A tyrosine on a helix of RsfS, the ribosomal silencing factor from Borreliaceae, is the landmark of this site: in the starting design, both chains of the antibody Fv meet around it.

Target sequence: MEGMLKVNDINDLCKIISDFNGIDVIGINVSDICNWTDFFIIATFVSFKQMEALYIDKIIKFFKEKKINLNAEGKGLVYDWTVVSGANLVIHLMSEKSREYYELEKIWSKGTIIYP

Starting Fv: VH: EVQLLESGGGLVQPGGSLRLSCAASGFTLSNYEMSWVRQAPGKGLEWVSSIIHGKDKTYYADSVKGRFTISRDNSKNTLYLQMNSLRAEDTAVYYCARRENPIFFFLNDRPVWGQGTTVTVSS VL: QAVLTQPASLSASPGASASLTCTLRSGYDVGEVIIYWYQQKPGSPPQYLLRYFSDSDKQQGSGVPSRFSGSKDASANAGILLISGLQSEDEADYYCMIDELPDMVFGGGTKLTVL

This is the structural model for those sequences.
Amino acid sequence: MEGMLKVNDINDLCKIISDFNGIDVIGINVSDICNWTDFFIIATFVSFKQMEALYIDKIIKFFKEKKINLNAEGKGLVYDWTVVSGANLVIHLMSEKSREYYELEKIWSKGTIIYP
Amino acid sequence: EVQLLESGGGLVQPGGSLRLSCAASGFTLSNYEMSWVRQAPGKGLEWVSSIIHGKDKTYYADSVKGRFTISRDNSKNTLYLQMNSLRAEDTAVYYCARRENPIFFFLNDRPVWGQGTTVTVSS
Amino acid sequence: QAVLTQPASLSASPGASASLTCTLRSGYDVGEVIIYWYQQKPGSPPQYLLRYFSDSDKQQGSGVPSRFSGSKDASANAGILLISGLQSEDEADYYCMIDELPDMVFGGGTKLTVL
């Protein structure tokens, strides 16, 4: 595969995030309804330091092991929302407040939940 | 080119009603969080209302809650603000604003504001 | 009591630098907010200038000159808009904004005079 992630890769990363104290971690396959990515991961964190450590210690390492370059990383609309993209995956790391406000999983409700 | 064009402002008596419109072009309005922000003469900017992308979940400033209703018509790519029970303190220029899209973070989206439409509430 | 406090006015000479502050009320941490900045000239709508969270997480508005930049002063609990190489067209009102979901919260604005 040309640096594209598969369902098993998404499940593996969701488990890594959950083991690193991610809350309500979901993986969504949107390949049938979205033309610019195949997968979303959405997870809730209570601590910014944990969210940053997860990114540095786990997510960057995961992409490196899959030989995938990061497309971008940064804040969404608010400070407690971090977005990371690489290959055919977009990861949303959010506080409980920002997750409840934006309800990103409802935007993609026609997608297929593949994790948990 | 992304554009927002407000209309529907005017002179109205206290207790009256107006409906503001914001025609969007160059993007699909329902993919973005949209807001109304107002500016009273000689004053600063005040957030009025927002509607969240996807579902029609709406939020209002306390000063307008129960009197104003934000909505959109996706077939016309148009945002609305229904203003009822108008008061003198509602006199302002009303701006339509688009937030950057959190889903399309990497598409170099920027906040966009319209030209504004003036509402005057006066006897 | 106001969430964001900006000085009402500021004056600076052409070619100099202006440092516009946006101070957060006690109970807020400037390190935990994204600060948005808007410019408004008389008779015109506000124009998005930039947003700043950190040096590695910031965004310049489309067509906004690099002489406009954002920063934060943690000891003052404030966001800062720096305008270097001041030009006469920089004379305007400047607003800061933060998200206090669901609210967009604006500062009172600073009128910058270039003389």
């Amino acid at each position: 595969m040309e640096g594209m992630l598969k369902v098993n890769d998404i499940n593996d990363l969701c488990k890594i995030i959950s083991d690193f104290n991610g809350i309500d971690v979901i993986g969504i396959n949107v390949s049938d309804i979205c033309n610019w990515t195949d997968f979303f991961i959405i997870a809730t964190f209570v601590s910014f330091k944990q969210m940053e450590a997860l990114y540095i210690d786990k997510i960057i390492k995961f992409f490196k092991e899959k030989k995938i370059n990061l497309n971008a990383e940064g804040k969404g609309l608010v400070y407690d929302w971090t977005v990371v993209s690489g290959a055919n995956l977009v990861i949303h790391l959010m506080s409980e407040k920002s997750r409840e406000y934006y309800e990103l999983e409802k935007i993609w409700s026609k997608g297929t939940i593949i994790y948990p | 080119e992304v554009q927002l064009l407000e209309s529907g402002g005017g002179l109205v008596q206290p207790g009256g009603s107006l409906r503001l419109s914001c025609a969007a072009s160059g993007f699909t309005l329902s993919n973005y969080e949209m807001s109304w922000v107002r500016q009273a003469p000689g004053k600063g900017l005040e957030w009025v209302s927002s509607i969240i992308h996807g579902k029609d979940k709406t939020y209002y400033a306390d000063s307008v809650k129960g009197r104003f209703t934000i909505s959109r018509d996706n077939s016309k790519n148009t945002l609305y603000l229904q203003m009822n029970s108008l008061r003198a303190e509602d006199t302002a220029v009303y701006y339509c604003a688009r937030r950057e899209n959190p889903i399309f973070f990497f598409l170099n989206d920027r906040p966009v504001w319209g030209q504004g439409t003036t509402v005057t509430v006066s006897s | 009591q106001a969430v964001l406090t900006q000085p009402a006015s500021l004056s600076a000479s052409p070619g100099a630098s202006a440092s516009l502050t946006c101070t957060l009320r006690s109970g807020y941490d400037v390190g935990e907010v994204i600060i948005y900045w808007y410019q408004q000239k008389p008779g015109s709508p506000p124009q998005y200038l930039l947003r700043y969270f950190s040096d590695s997480d910031k965004q310049q508005g489309s067509g906004v000159p690099s002489r406009f930049s954002g920063s934060k002063d943690a000891s003052a609990n404030a966001g800062i808009l720096l305008i270097s190489g001041l030009q006469s067209e920089d004379e305007a009102d400047y607003y800061c904004m933060i998200d206090e979901l669901p609210d967009m919260v604006f500062g009172g604005g600073t009128k910058l005079t270039v003389l």

All structures and outcomes here are computed predictions, and real binding may differ. Numbering runs sequentially along each chain, without an antibody scheme. Antibody residues are labelled heavy or light, and each mutant is built on the incumbent, the best design so far.

## Mutant 1

Swapping heavy Pro102 to Leu and heavy Arg110 to Phe is predicted to make the antibody stickier. In CDR-H3, the proline lies against target Leu77 and Trp81, whereas the leucine meets target Tyr102. The pose shifts, and heavy Phe105 reaches target Trp81 and His92, though heavy Ile103 leaves target Ile107. Removing proline's backbone constraint may let the loop settle better. Heavy position 110 makes no lasting contact either way, but an indirect contribution remains possible. Both swaps carry forward.

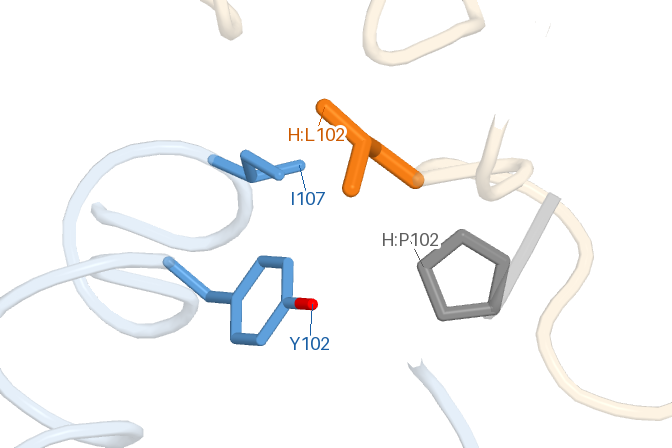
Heavy Pro102 to Leu near target Tyr102 and Ile107, with the old binder overlaid on the new pose, the old side chain gray, the new orange and target residues blue. These views use one predicted model apiece and draw its polar contacts as dashes; some don't hold up in repeat predictions, and the text doesn't count them.

## Mutant 2

For heavy Glu100 to Asp, heavy Leu102 to Val, light Arg51 to Ser and light Leu101 to Asn, the computed result is a large loss of binding. In the incumbent, light Leu101 of CDR-L3 nestles against target Lys97, Ser98, Tyr101 and Tyr102, while light Arg51 in the framework forms a salt bridge with target Glu73. Small polar replacements could weaken both interactions, but no reliable pose emerges to check this. The incumbent stays.

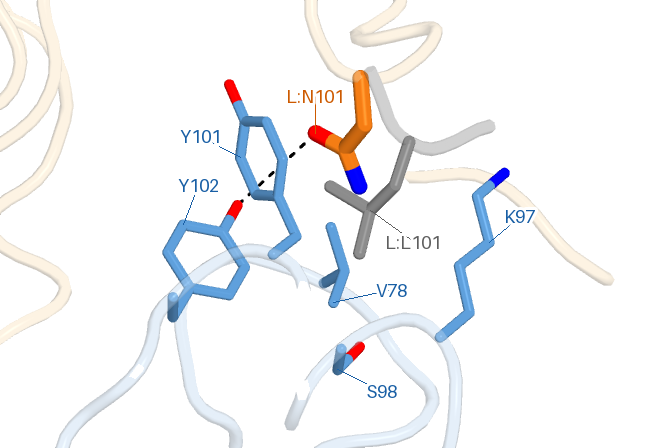
Light Leu101 to Asn, with target Val78, Lys97, Ser98, Tyr101 and Tyr102.

## Mutant 3

With light Tyr36 to Arg and light Leu101 to Phe, the antibody is expected to bind far less tightly. Light Tyr36 only grazes target Gly76, and the mutant cannot be placed with confidence. A rigid ring may fit poorly in the leucine's niche, or the new charge may disturb CDR-L1. Neither swap is kept.

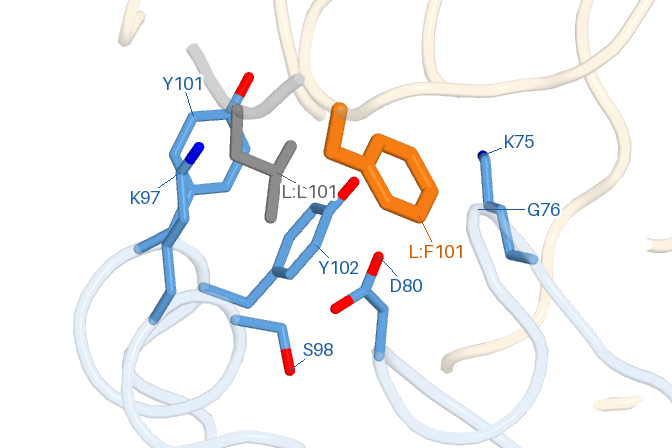
Light Leu101 to Phe, with target residues including Lys97, Ser98, Tyr101 and Tyr102.

## Mutant 4

Light Gly31 to Ser plus light Asp99 to Glu is classed as neutral for predicted affinity. The serine gives up a glancing contact with target Phe48, and either acid merely brushes target Leu77 and Tyr102. Modest changes at such marginal contacts plausibly matter little. The incumbent is retained.

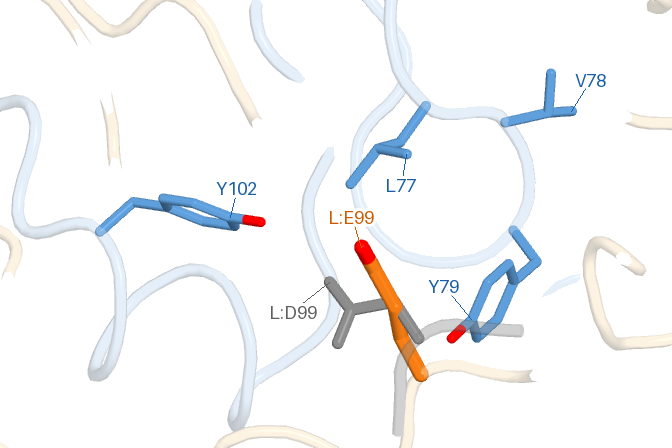
Light Asp99 to Glu beside target Leu77, Val78, Tyr79 and Tyr102.

## Mutant 5

The modelled binding outcome for heavy Glu100 to Gln, light Glu32 to Asp, light Tyr36 to Lys and light Pro102 to Leu is a large loss. The glutamine gains packing against target Lys75 and Trp81, light position 32 moves from target Phe48 to Val78, and the new lysine finds no stable partner. Light position 102 still meets target Tyr101, but neighbouring light Leu101 loses its backbone hydrogen bond to target Lys97. The proline may therefore help shape CDR-L3, though simultaneous swaps blur the cause. All are dropped.

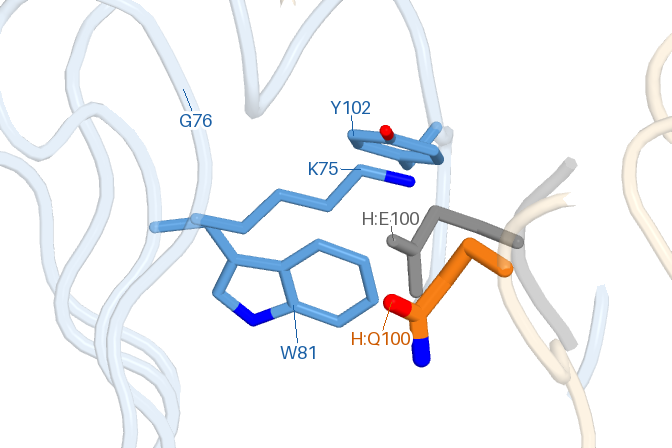
Heavy Glu100 to Gln amid target Lys75, Gly76, Trp81 and Tyr102.

## Mutant 6

Heavy Glu100 to Ser, heavy Phe104 to Val, heavy Phe105 to Tyr and light Leu101 to Tyr render the antibody far less sticky in the prediction. Beforehand, heavy Phe104 rests on target Trp36, and heavy Phe105 occupies a largely hydrophobic pocket of target Phe40, Trp81, Val83, His92, Leu104 and Trp108. Afterwards there is no trustworthy pose. Crowding at light position 101 would fit mutant 3, but no swap can be singled out, and none is kept.

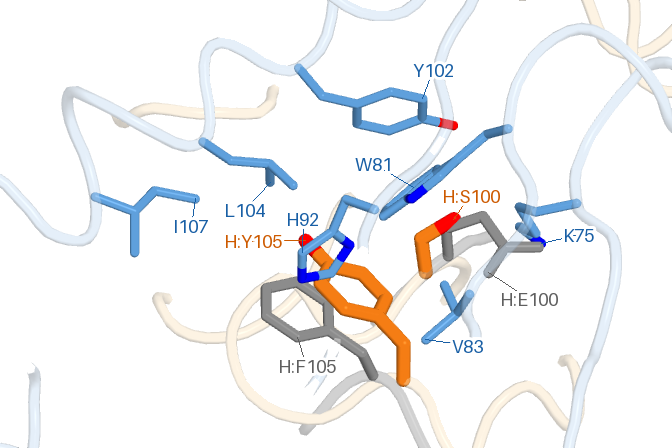
Heavy Phe105 to Tyr and heavy Glu100 to Ser, with target residues including Lys75, Trp81, Val83 and His92.

## Mutant 7

When binding is computed for heavy Glu33 to Asp, heavy Tyr59 to Arg, heavy Phe104 to Met and light Gly31 to Pro, the result is a steep drop. Heavy Glu33 normally hydrogen-bonds to target Tyr101, and heavy Tyr59 leans on the same residue. A shorter acid may not reach, and arginine would remove an aromatic partner, although the mutant's pose is too uncertain to tell. The incumbent stands.

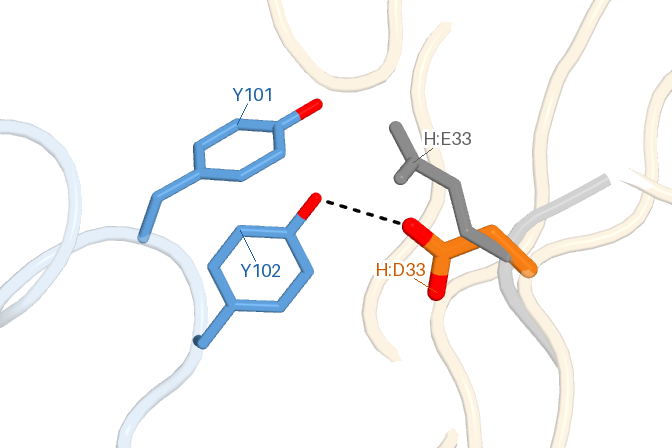
Heavy Glu33 to Asp next to target Tyr101 and Tyr102.

## Mutant 8

The mutant carrying heavy Leu102 to Ser and light Phe53 to Trp should, by prediction, bind less tightly. The serine gives up leucine's packing with target Tyr102 and just skims target Trp81, while the CDR-L2 ring moves from target Phe48 to Tyr79. In the shifted pose, heavy Glu33 and Asn101 gain hydrogen bonds to target Tyr102, but heavy His53 loses its bond to that residue's backbone. The new polar contacts apparently do not repay the losses, so both swaps go.

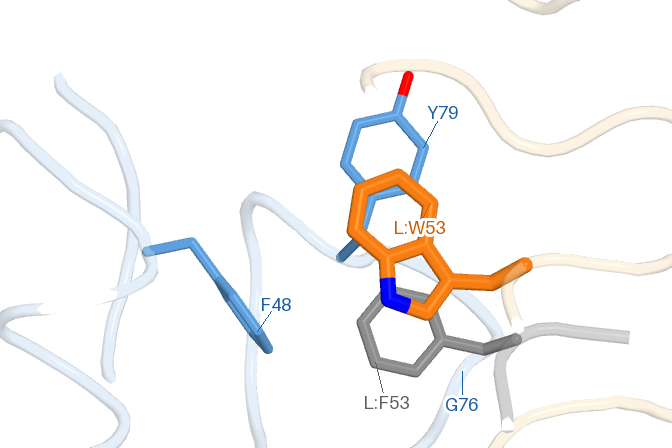
Light Phe53 to Trp with target Phe48, Gly76 and Tyr79.

## Mutant 9

Heavy Phe104 to Arg with heavy Phe105 to Tyr is predicted to be affinity-enhancing. The arginine stays against target Trp36, where a cation can suit an aromatic face. The tyrosine keeps target Phe40, Trp81, Val83 and His92, adds Trp36 and hydrogen-bonds to Trp108, while giving up target Leu104 and a backbone bond to Lys75. Its hydroxyl plausibly supplies a polar partner within a greasy pocket. Nearby, heavy Leu102 gains target Ile107, and heavy Phe106 trades target Trp36 for Ala72 and Glu73.

Both swaps carry forward and share the credit. The same tyrosine appears in mutant 6, suggesting that its companions are the trouble there.

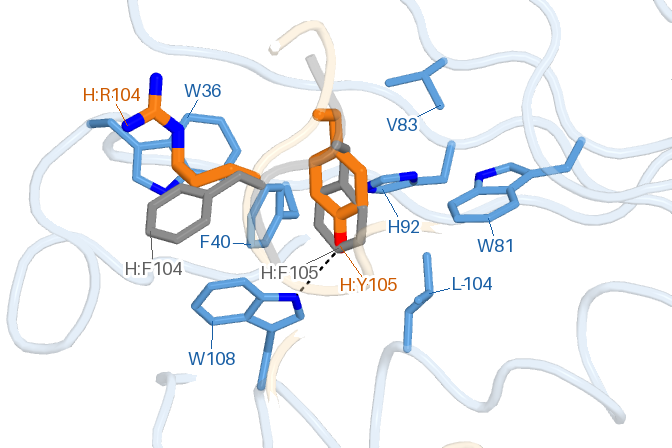
Heavy Phe105 to Tyr and heavy Phe104 to Arg, with target residues including Trp36, Phe40, Trp81 and Trp108.

## Mutant 10

Against the incumbent, the predicted binding outcome for heavy Asp56 to Ile, heavy Leu102 to Asn, heavy Ile103 to Leu and light Val33 to Ala is a large loss. The asparagine lets go of target Tyr102 and Ile107, and heavy position 103 moves from target Trp108 to Trp81 and Tyr102. Heavy Arg104 also loses target Trp36, and heavy Tyr105 loses target Phe40 and Trp81. Since the other swapped positions have little or no contact, a rearranged CDR-H3 seems the likeliest cause. Nothing is kept.

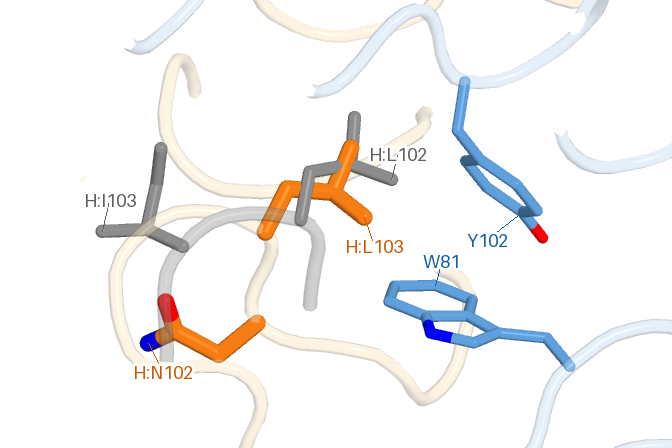
Heavy Ile103 to Leu and heavy Leu102 to Asn near target Trp81 and Tyr102, with the old binder overlaid on the new pose.

## Mutant 11

Heavy Glu100 to Tyr, light Asp57 to Leu, light Leu101 to Arg and light Pro102 to Met leave the modelled antibody much less sticky. In the incumbent, light Asp57 hydrogen-bonds to target Tyr79 and the Gly74 backbone, which a leucine side chain cannot do. The compact CDR-L3 pair against target Tyr101 also becomes long and flexible. Either change could hurt, but there is no dependable pose to inspect. The incumbent remains.

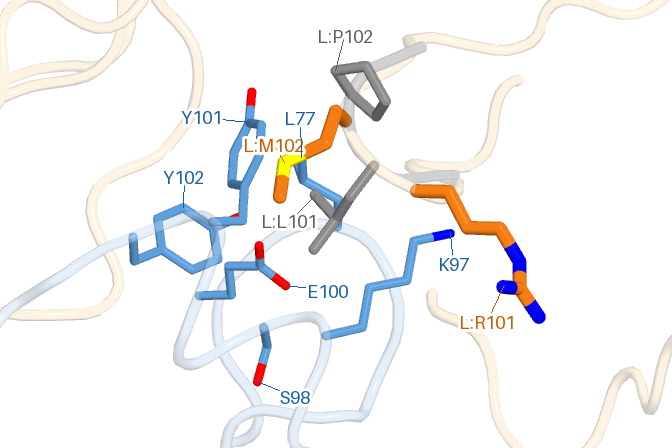
Light Leu101 to Arg and light Pro102 to Met, overlaid on the earlier pose near target Lys97, Ser98, Tyr101 and Tyr102.

## Mutant 12

For heavy Ile52 to Val, light Val33 to Ile, light Ile34 to Ser and light Asp99 to Arg, computed binding shows a gain. The smaller valine in CDR-H2 preserves packing with target Tyr101 and Tyr102, and light Arg99 brushes those tyrosines where the aspartate grazed target Leu77. Light positions 33 and 34 have faint contacts at most, before and after, and heavy Phe106 loses target Ala72. These contacts do not explain the gain. All four swaps carry forward.

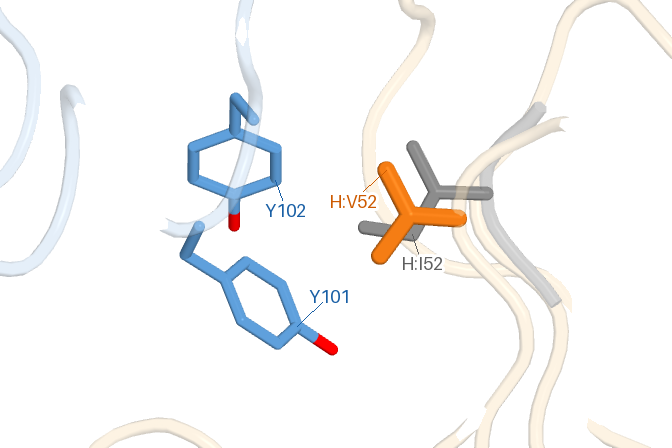
Heavy Ile52 to Val beside target Tyr101 and Tyr102.

## Mutant 13

With heavy Leu102 to Phe and light Arg99 to Leu, the antibody is expected to bind less tightly. The phenylalanine keeps target Ile107 but loses Tyr102, and heavy Glu100 comes away from target Trp81 and Tyr102. Light position 99 drifts from the target tyrosines toward Val78. The ring may be too bulky, though losing the arginine could matter too. Neither swap stays.

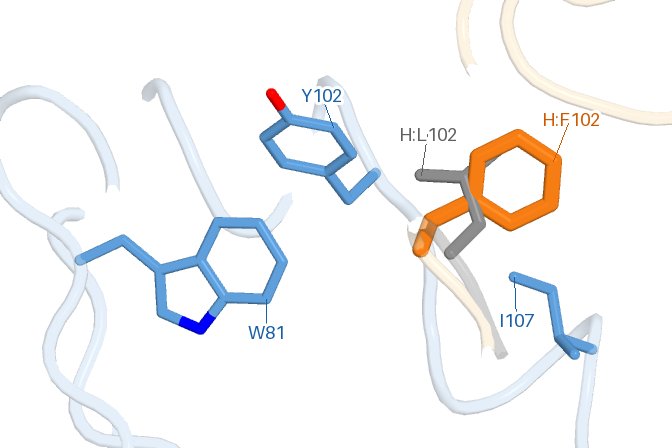
Heavy Leu102 to Phe among target Trp81, Tyr102 and Ile107.

## Mutant 14

Heavy Val52 to Trp plus light Leu101 to Asn is classed by the prediction as strongly affinity-reducing. Both original side chains press against target Tyr101, and the mutant has no convincing pose. Tryptophan may crowd that tyrosine while asparagine removes hydrophobic cover. Both are discarded.

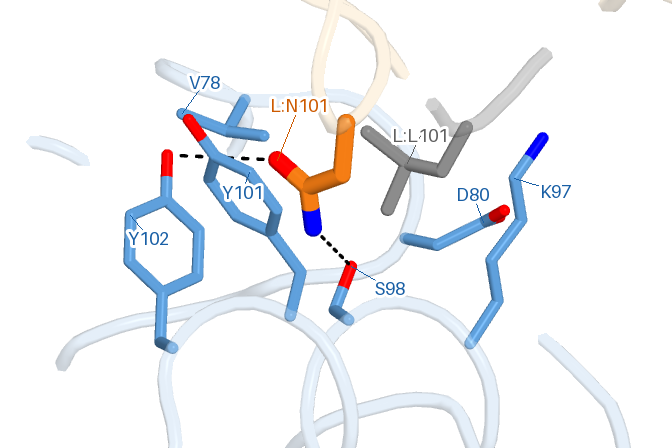
Light Leu101 to Asn, with target residues including Lys97, Ser98 and Tyr101.

## What this target wants

The best design is mutant 12, which inherits the swaps of mutants 1 and 9. It has a confidently modelled interface and is predicted to bind far better than the start.

Final Fv: VH: EVQLLESGGGLVQPGGSLRLSCAASGFTLSNYEMSWVRQAPGKGLEWVSSIVHGKDKTYYADSVKGRFTISRDNSKNTLYLQMNSLRAEDTAVYYCARRENLIRYFLNDFPVWGQGTTVTVSS VL: QAVLTQPASLSASPGASASLTCTLRSGYDVGEISIYWYQQKPGSPPQYLLRYFSDSDKQQGSGVPSRFSGSKDASANAGILLISGLQSEDEADYYCMIRELPDMVFGGGTKLTVL

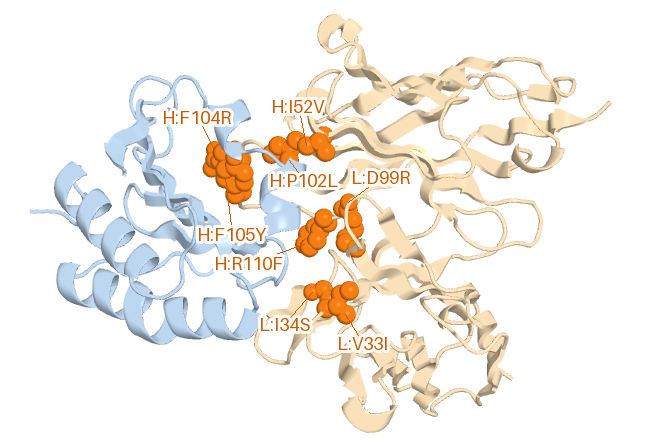
The final complex, with the target pale blue, the binder pale orange and side chains that differ from the start as orange spheres.

The predictions favor a CDR-H3 that fills the target's aromatic pocket: heavy Tyr105 against target Phe40, Trp81, Val83 and His92 with a hydrogen bond to Trp108, and heavy Arg104 on target Trp36. Hydrophobic heavy Leu102, Ile103 and Phe106 flank them.

They also favor a close collar around target Tyr101, made of hydrogen-bonding heavy Glu33, small aliphatic heavy Val52, aromatic heavy Tyr59, and nonpolar light Leu101 and Pro102. Heavy Asp56, Lys57 and Glu100 add salt bridges to target Lys106, Glu103 and Lys75, respectively.

They disfavor polar or aromatic replacements for heavy Leu102, and every mutant that replaces light Leu101, light Pro102 or heavy Glu100 fares far worse. No swap is tested alone, so treat these as recurring patterns whose individual causes remain unproven.